Student: The target is an archaeal histidine kinase, possibly a single domain of it: MPEKELDDKILSLLEKNPALSAVELADVLKISEKTIQTRLEEMGDSRQTILIIDDEPDAIIAAKRALQSEGYNVIEAYNGKTGLEAIEEKTPDLILLDVMMPDMDGFEICKQLKKDELYNHIPIIMLTAKGEVDDRIEGIETGADDYITKPFNLRELKARIRMVLRRAQN

The starting design is a 70-residue minibinder: MVETARELLEEAKRTGDPRVFFALRVKNKVLYRRVRRKARAGEFKSREERREALDWVLETRAFLARNPNR

Backbone model:
């Protein structure tokens, strides 16, 4: 049975009875429990999701690889519009938001998200360029959770993400 | 929908059963999406009802984040 077809059948059964066990699913579907468990682990992925909104693909690629190696799910968006759509559709656990994008003000987007009761729980780390004036003052008004200067020190990025996520979980 | 999800949350807390956690994650994602759509459409009867629904979804999301290996 194709893996996608199996996953669809598992999802159908769980929608009808969310408490079904791997043993019960295996029995109903006539598939080994080990195979079912493998599919459930992939489908019920408990990894936290990070959305990167940045119009520079090269900056995203390196960060994405580093964060994926830490066990995060990573979603990229290359402009503010697709970034906002991803927030709606995917419910990220943390957003990396570029300040300076063409035709888009990252600080204003952050401010809007933090004032919206539907989104204000999602931590936001602003991605700033060295020398951007008064980023501290803008950050206070927007309510951003942290800041990191581009180009990223990947060790620093990982550490700040862990800290911000830990704080949000409380 | 909220009552069923609340029962699932309580079962997850009581048993620690990975299957219940999986179902809760899937259910919570769906419910969170529905709460946001309903709020945008102005379909909640009151701000209090909206707040309660949102609080429950976010509390459940935080609980799941604290238990990533389940």
């Amino acid at each position: 049975m194709p893996e996608k077809e199996l996953d669809d059948k598992i999802l159908s059964l769980l929608e009808k009875n969310p408490a079904l066990s791997a043993v019960e699913l295996a029995d109903v579907l006539k598939i080994s429990e080990k195979t079912i468990q493998t599919r459930l682990e992939e489908m019920g992925d408990s990894r936290q999701t990070i959305l990167i909104i940045d119009d520079e693909p090269d900056a995203i690629i390196a960060a994405k690889r580093a964060l994926q190696s830490e066990g995060y799910n990573v979603i990229e968006a290359y402009n503010g519009k697709t970034g906002l759509e991803a927030i709606e559709e995917k419910t990220p656990d943390l957003i990396l938001l570029d300040v300076m994008m063409p035709d888009m003000d990252g600080f204003e987007i952050c401010k809007q998200l933090k004032k919206d009761e539907l989104y204000n729980h999602i931590p936001i780390i602003m991605l700033t360029a060295k020398g951007e004036v008064d980023d501290r003052i803008e950050g206070i008004e927007t309510g951003a959770d942290d800041y990191i200067t581009k180009p990223f020190n990947l060790r620093e990025l990982k550490a700040r993400i862990r800290m911000v996520l830990r704080r949000a979980q409380n | 929908m909220v009552e069923t999800a609340r029962e699932l949350l309580e079962e997850a807390k009581r048993t620690g059963d990975p299957r219940v956690f999986f179902a809760l994650r899937v259910k919570n994602k769906v419910l969170y999406r529905r709460v946001r759509r309903k709020a945008r459409a102005g379909e909640f009867k009151s701000r209090e009802e909206r707040r309660e629904a949102l609080d429950w979804v976010l509390e459940t999301r935080a609980f799941l984040a604290r238990n990533p290996n389940r």

How does it sit on the target?

Tutor: Every structure and binding effect here is computed, not measured. In the binder's second helix, F22 lies against target L40 and G44, while Y32 and R36 reach the surface around target L118. In its third helix, R50 and R51 form salt bridges with target E117, and R61 with target D93. Each round is compared with the best design so far, the parent sequence.

Student: Does the R19E variant gain or lose affinity?

Tutor: It is predicted to lose affinity, so R19 stays. This second-helix arginine has no lasting target contact, and the variant cannot be placed reliably, so contacts leave the loss unexplained.

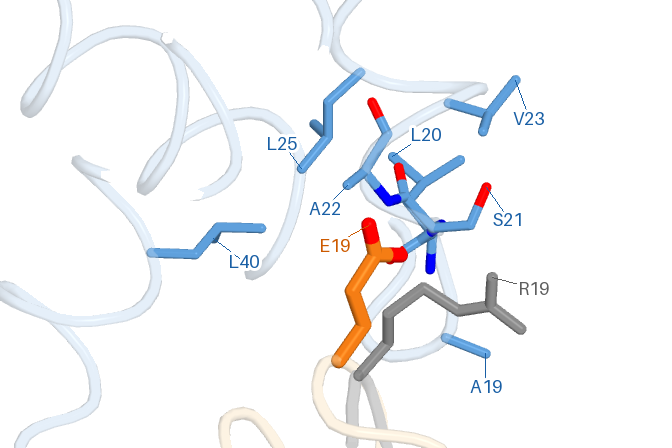
R19E overlaid on the parent's pose, with the old side chain gray, the new one orange and target residues, including A19, L20 and L40, blue. In every panel, a dashed line is a polar contact in that particular model; the text goes by what most predictions agree on, which may be fewer bonds.

Student: Is it a worse binder after R50F?

Tutor: No, it is predicted to bind far better, and becomes the parent sequence. Phenylalanine trades the salt bridge for packing against target E117 and L118, while binder R47 now pairs with E117. The ring plausibly covers nonpolar surface while neighbours satisfy the charge.

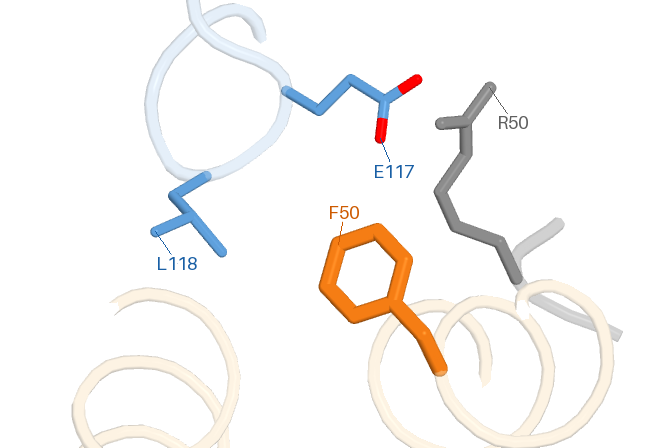
R50F beside target E117 and L118.

Student: After V26E/L54V, does it bind more or less avidly?

Tutor: Far less avidly, by prediction. In the parent, V26 touches target M43, and L54 touches target E117 and L118. The variant has no dependable placement. Burying a charge or shortening the leucine could each be costly.

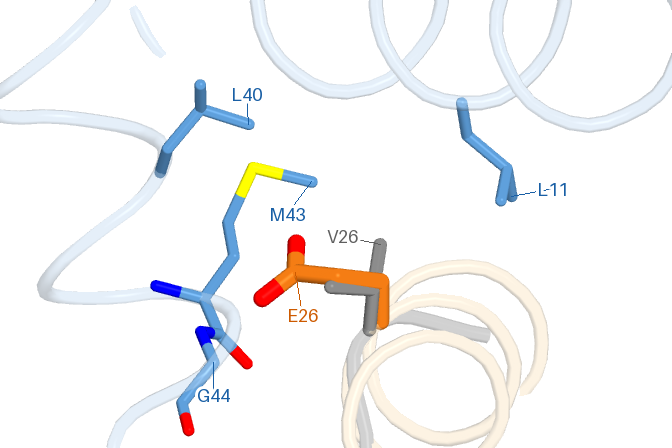
V26E overlaid on the parent's pose, near target L11, L40, M43 and G44.

Student: Does V26Y/K29H favour binding or disfavour it?

Tutor: It strongly disfavours predicted binding. Tyrosine keeps target M43 and adds L11 and L14, but histidine loses lysine's hydrogen bonds to the backbone of target E42 and M43. Crowding, those lost bonds, or both may be responsible.

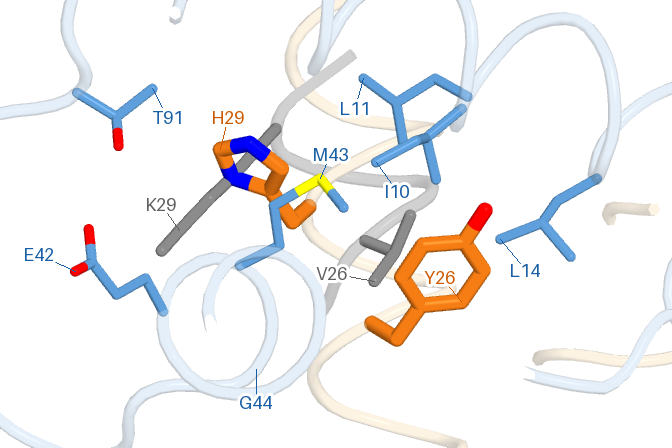
V26Y/K29H with target L11, L14, E42, M43 and T91.

Student: Would R33D make the binder better?

Tutor: Probably not; predicted binding looks unchanged, so the parent stands. Arginine pairs with target D7 and rests against K4, which aspartate only grazes. New hydrogen bonds from binder R36 may compensate.

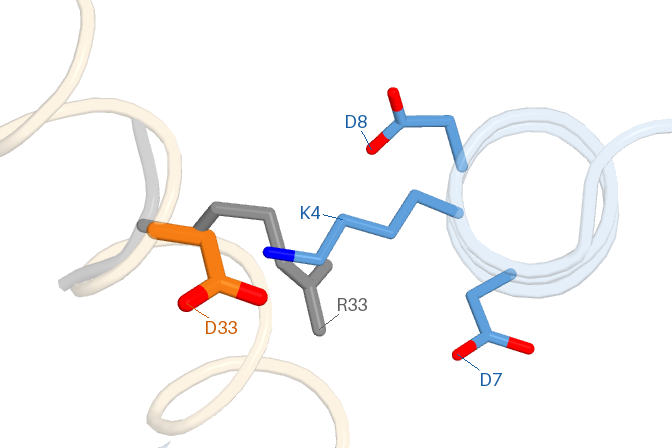
R33D near target K4, D7 and D8.

Student: Where does L58Y stand relative to the parent sequence?

Tutor: Far behind in predicted binding. This third-helix position still meets target H121, and tyrosine adds a hydrogen bond to the backbone of target L118. However, binder Y32 loses its bond to H121, suggesting that the larger ring disturbs a neighbour.

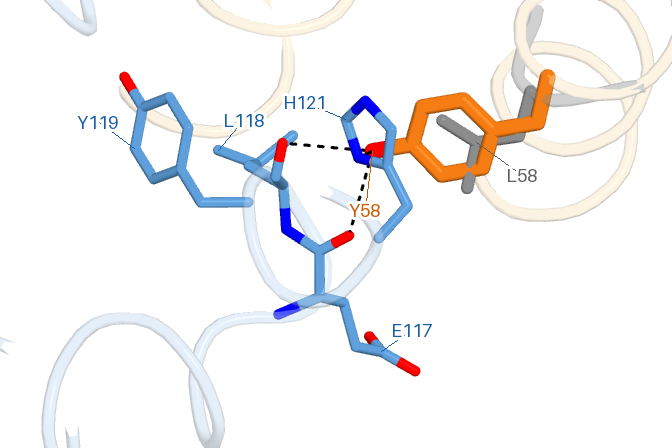
L58Y among target E117, L118, Y119 and H121.

Student: Does A65E gain or lose affinity?

Tutor: It loses predicted affinity. Both side chains touch target Q169 from the third helix, but glutamate brings its negative charge close to target D93, which probably repels it.

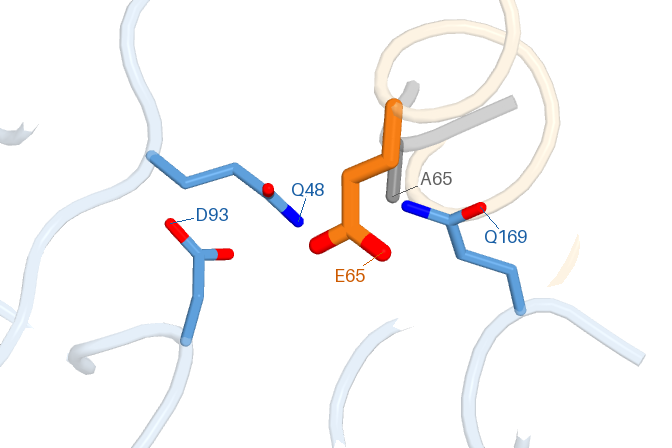
A65E near target Q48, D93 and Q169.

Student: Is the binder worse after K27F/R34S?

Tutor: No, it is expected to bind better, and both replacements carry forward. Position 27 exchanges a salt bridge with target E15 for nonpolar contact with target L14 and P18. Position 34 gives up a bridge to target D8 and hydrogen-bonds to E15. The changes look complementary, but neither can be credited alone.

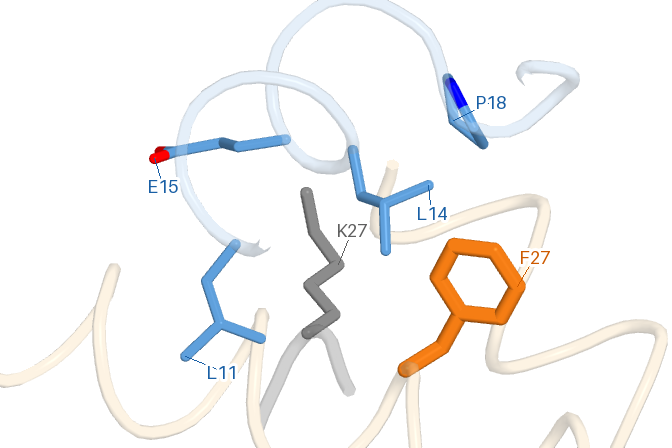
K27F beside target L11, L14, E15 and P18.

Student: After V26G/R37Y, is binding more or less avid?

Tutor: Much less avid, the prediction says. Glycine makes a backbone hydrogen bond with target M43 but has no side chain to pack there. Tyrosine drops arginine's salt bridge with target E15 and leans on target K4. Either loss could matter, and glycine may also loosen the helix.

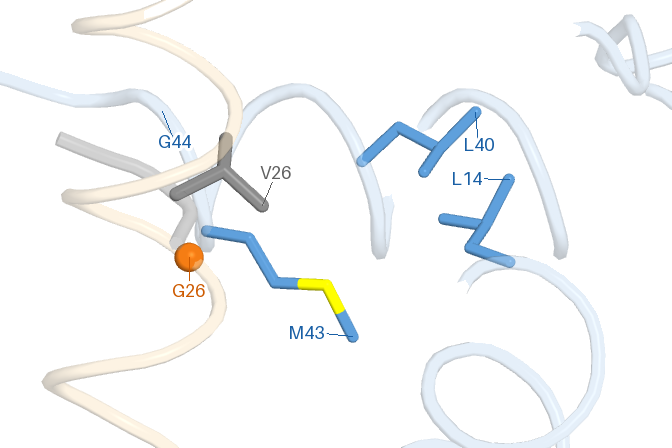
V26G with target L14, L40, M43 and G44.

Student: Does F27W/R33F favour binding or disfavour it?

Tutor: Neither, as modelled, so the parent stays. Tryptophan covers target L14 and P18 as F27 does. In this parent, R33 bridges to target D8 and E15; F33 loses those bridges but lies along target D8, L11 and S12, perhaps an even trade.

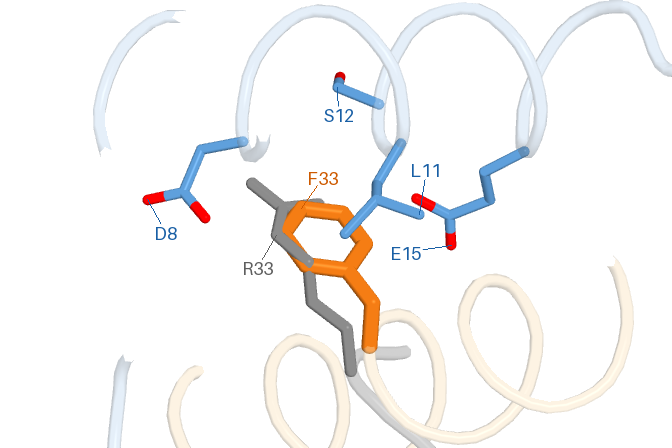
R33F beside target D8, L11, S12 and E15.

Student: Would W56L make the binder better?

Tutor: Probably, yes: predicted binding improves, and this becomes the parent sequence. Neither residue at this third-helix position keeps contact with the target, and the small shifts elsewhere offer no clear explanation. An effect on the binder's own fold is possible.

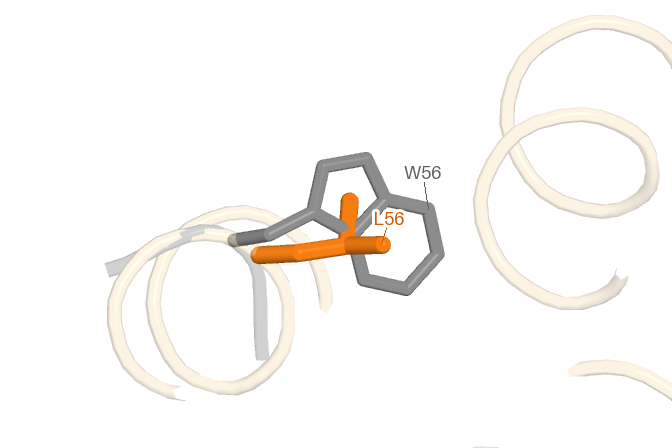
W56L, with no target residue close enough to draw.

Student: Where does V30Y stand against the parent sequence?

Tutor: Behind it in computed binding. Valine, in the second helix, nestles among target L11, L14 and E15, whereas tyrosine keeps only L11. Contacts shift elsewhere too, with binder F27 leaving target P18, so the ring seems too large.

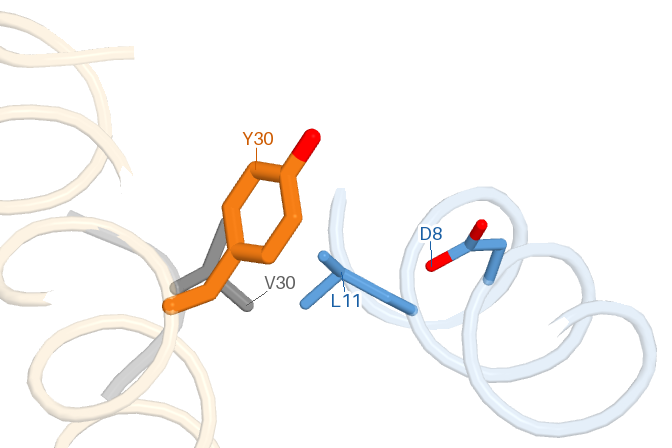
V30Y near target D8 and L11, with the parent overlaid on the new pose.

Student: Does V26S gain or lose affinity?

Tutor: It loses a great deal of predicted affinity. Serine still touches target M43 and adds a hydrogen bond to its backbone, but binder F22 and F27 lose target E41 and P18, respectively. This round isolates position 26, and suggests that a polar bond cannot substitute for valine's nonpolar bulk.

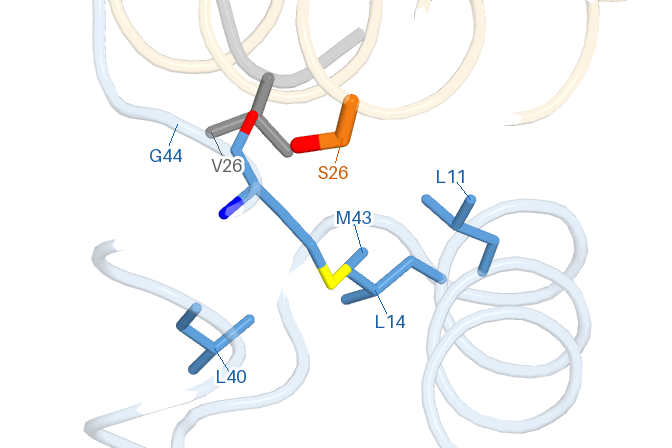
V26S among target L11, L14, L40, M43 and G44.

Student: Is it a worse binder after R33W/R51K?

Tutor: No, it is predicted to bind about the same, and neither replacement is kept. Tryptophan replaces R33's salt bridges with a hydrogen bond to target D8 and contact along L11, S12 and E15. Lysine only brushes target E117, so R51's bridge may be dispensable.

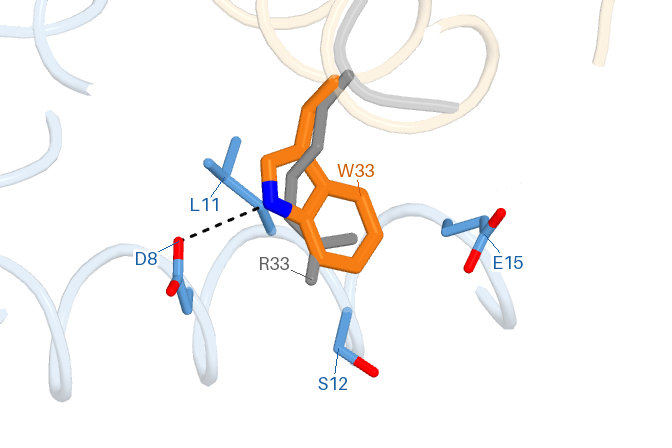
R33W with target D8, L11, S12 and E15.

Student: After R33K, does it bind more or less avidly?

Tutor: Apparently neither; modelled binding is unchanged, and R33 stays. Lysine retains the bridge to target D8 and contact with L11, and losing target E15 and S12 seems to cost little.

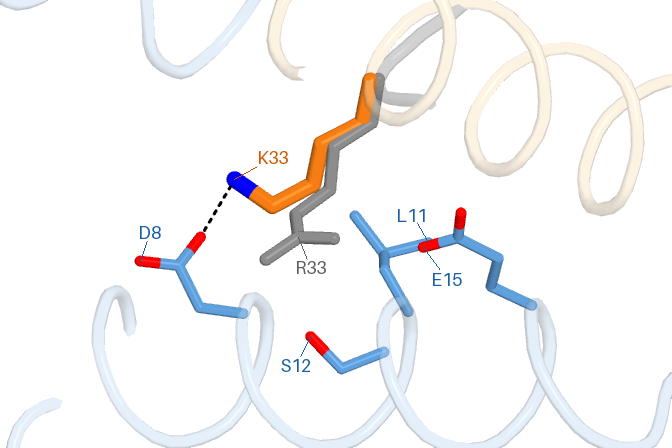
R33K near target D8, L11, S12 and E15.

Student: Does V30N favour binding or disfavour it?

Tutor: It is predicted to disfavour it heavily. Of valine's partners, target L11, L14 and E15, asparagine just skims L11, and binder R33 loses its bridge to E15. A polar amide probably suits this leucine patch poorly.

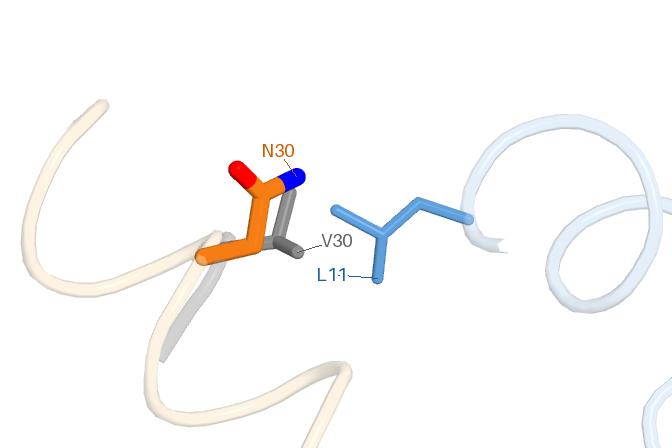
V30N beside target L11, with the parent overlaid on the new pose.

Student: Would R36N make the binder better?

Tutor: Probably not; the prediction looks worse. Asparagine keeps contact with target L118 and a hydrogen bond to Y119, but loses both the salt bridge and the backbone bond to target E88. Arginine's reach and charge appear to matter.

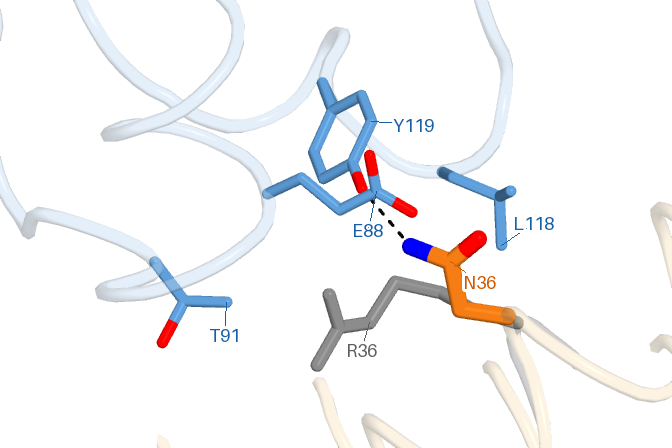
R36N among target E88, T91, L118 and Y119.

Student: Where does P68Q stand relative to the parent sequence?

Tutor: Level with it in predicted binding, so P68 stays. This loop proline scarcely meets target S46. Glutamine bonds to S46 through its own backbone, with no evident benefit.

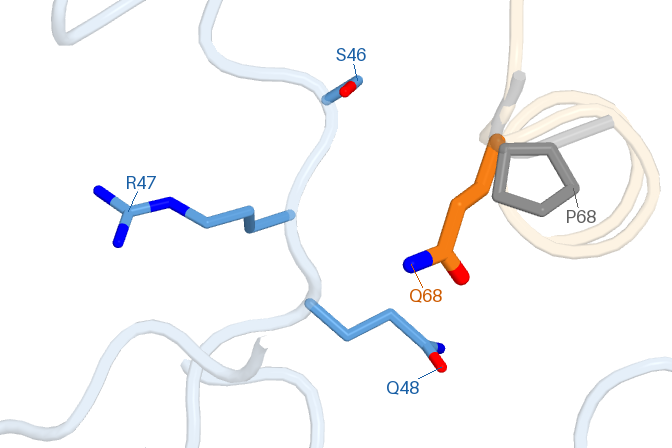
P68Q near target S46, R47 and Q48.

Student: Which design comes out best overall?

Tutor: The one carrying K27F/R34S/R50F/W56L, predicted to bind far better than the start: MVETARELLEEAKRTGDPRVFFALRVFNKVLYRSVRRKARAGEFKSREEFREALDLVLETRAFLARNPNR

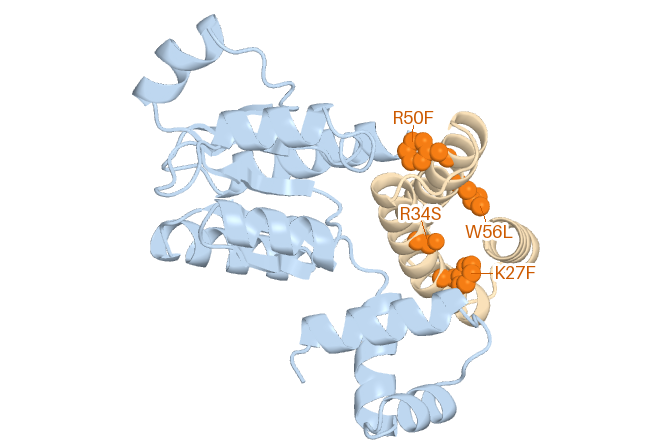
The final complex, with the target pale blue, the binder pale orange and the side chains of K27F/R34S/R50F/W56L as orange spheres.

Student: What does this target want from a binder?

Tutor: The predictions favour compact nonpolar side chains at binder positions 26 and 30, where valines meet target M43, L11 and L14. They favour phenylalanine at 50 against target E117 and L118, with arginine nearby to pair with E117, and a long, positive side chain at 36 to reach target E88. Binder F27 and S34 are favoured as a pair, and L56 helps without a lasting target contact. Binder F22, R25, Y32 and R61 also line the interface, though no round varies them.

Binder position 33 tolerates varied chemistry despite its salt bridges, and 68 accepts glutamine. The predictions argue against polar or bulky replacements for the two valines, tyrosine at 58, and glutamate at 19 or at 65, the latter beside target D93. An added hydrogen bond is no assurance of better predicted binding when the surrounding fit suffers.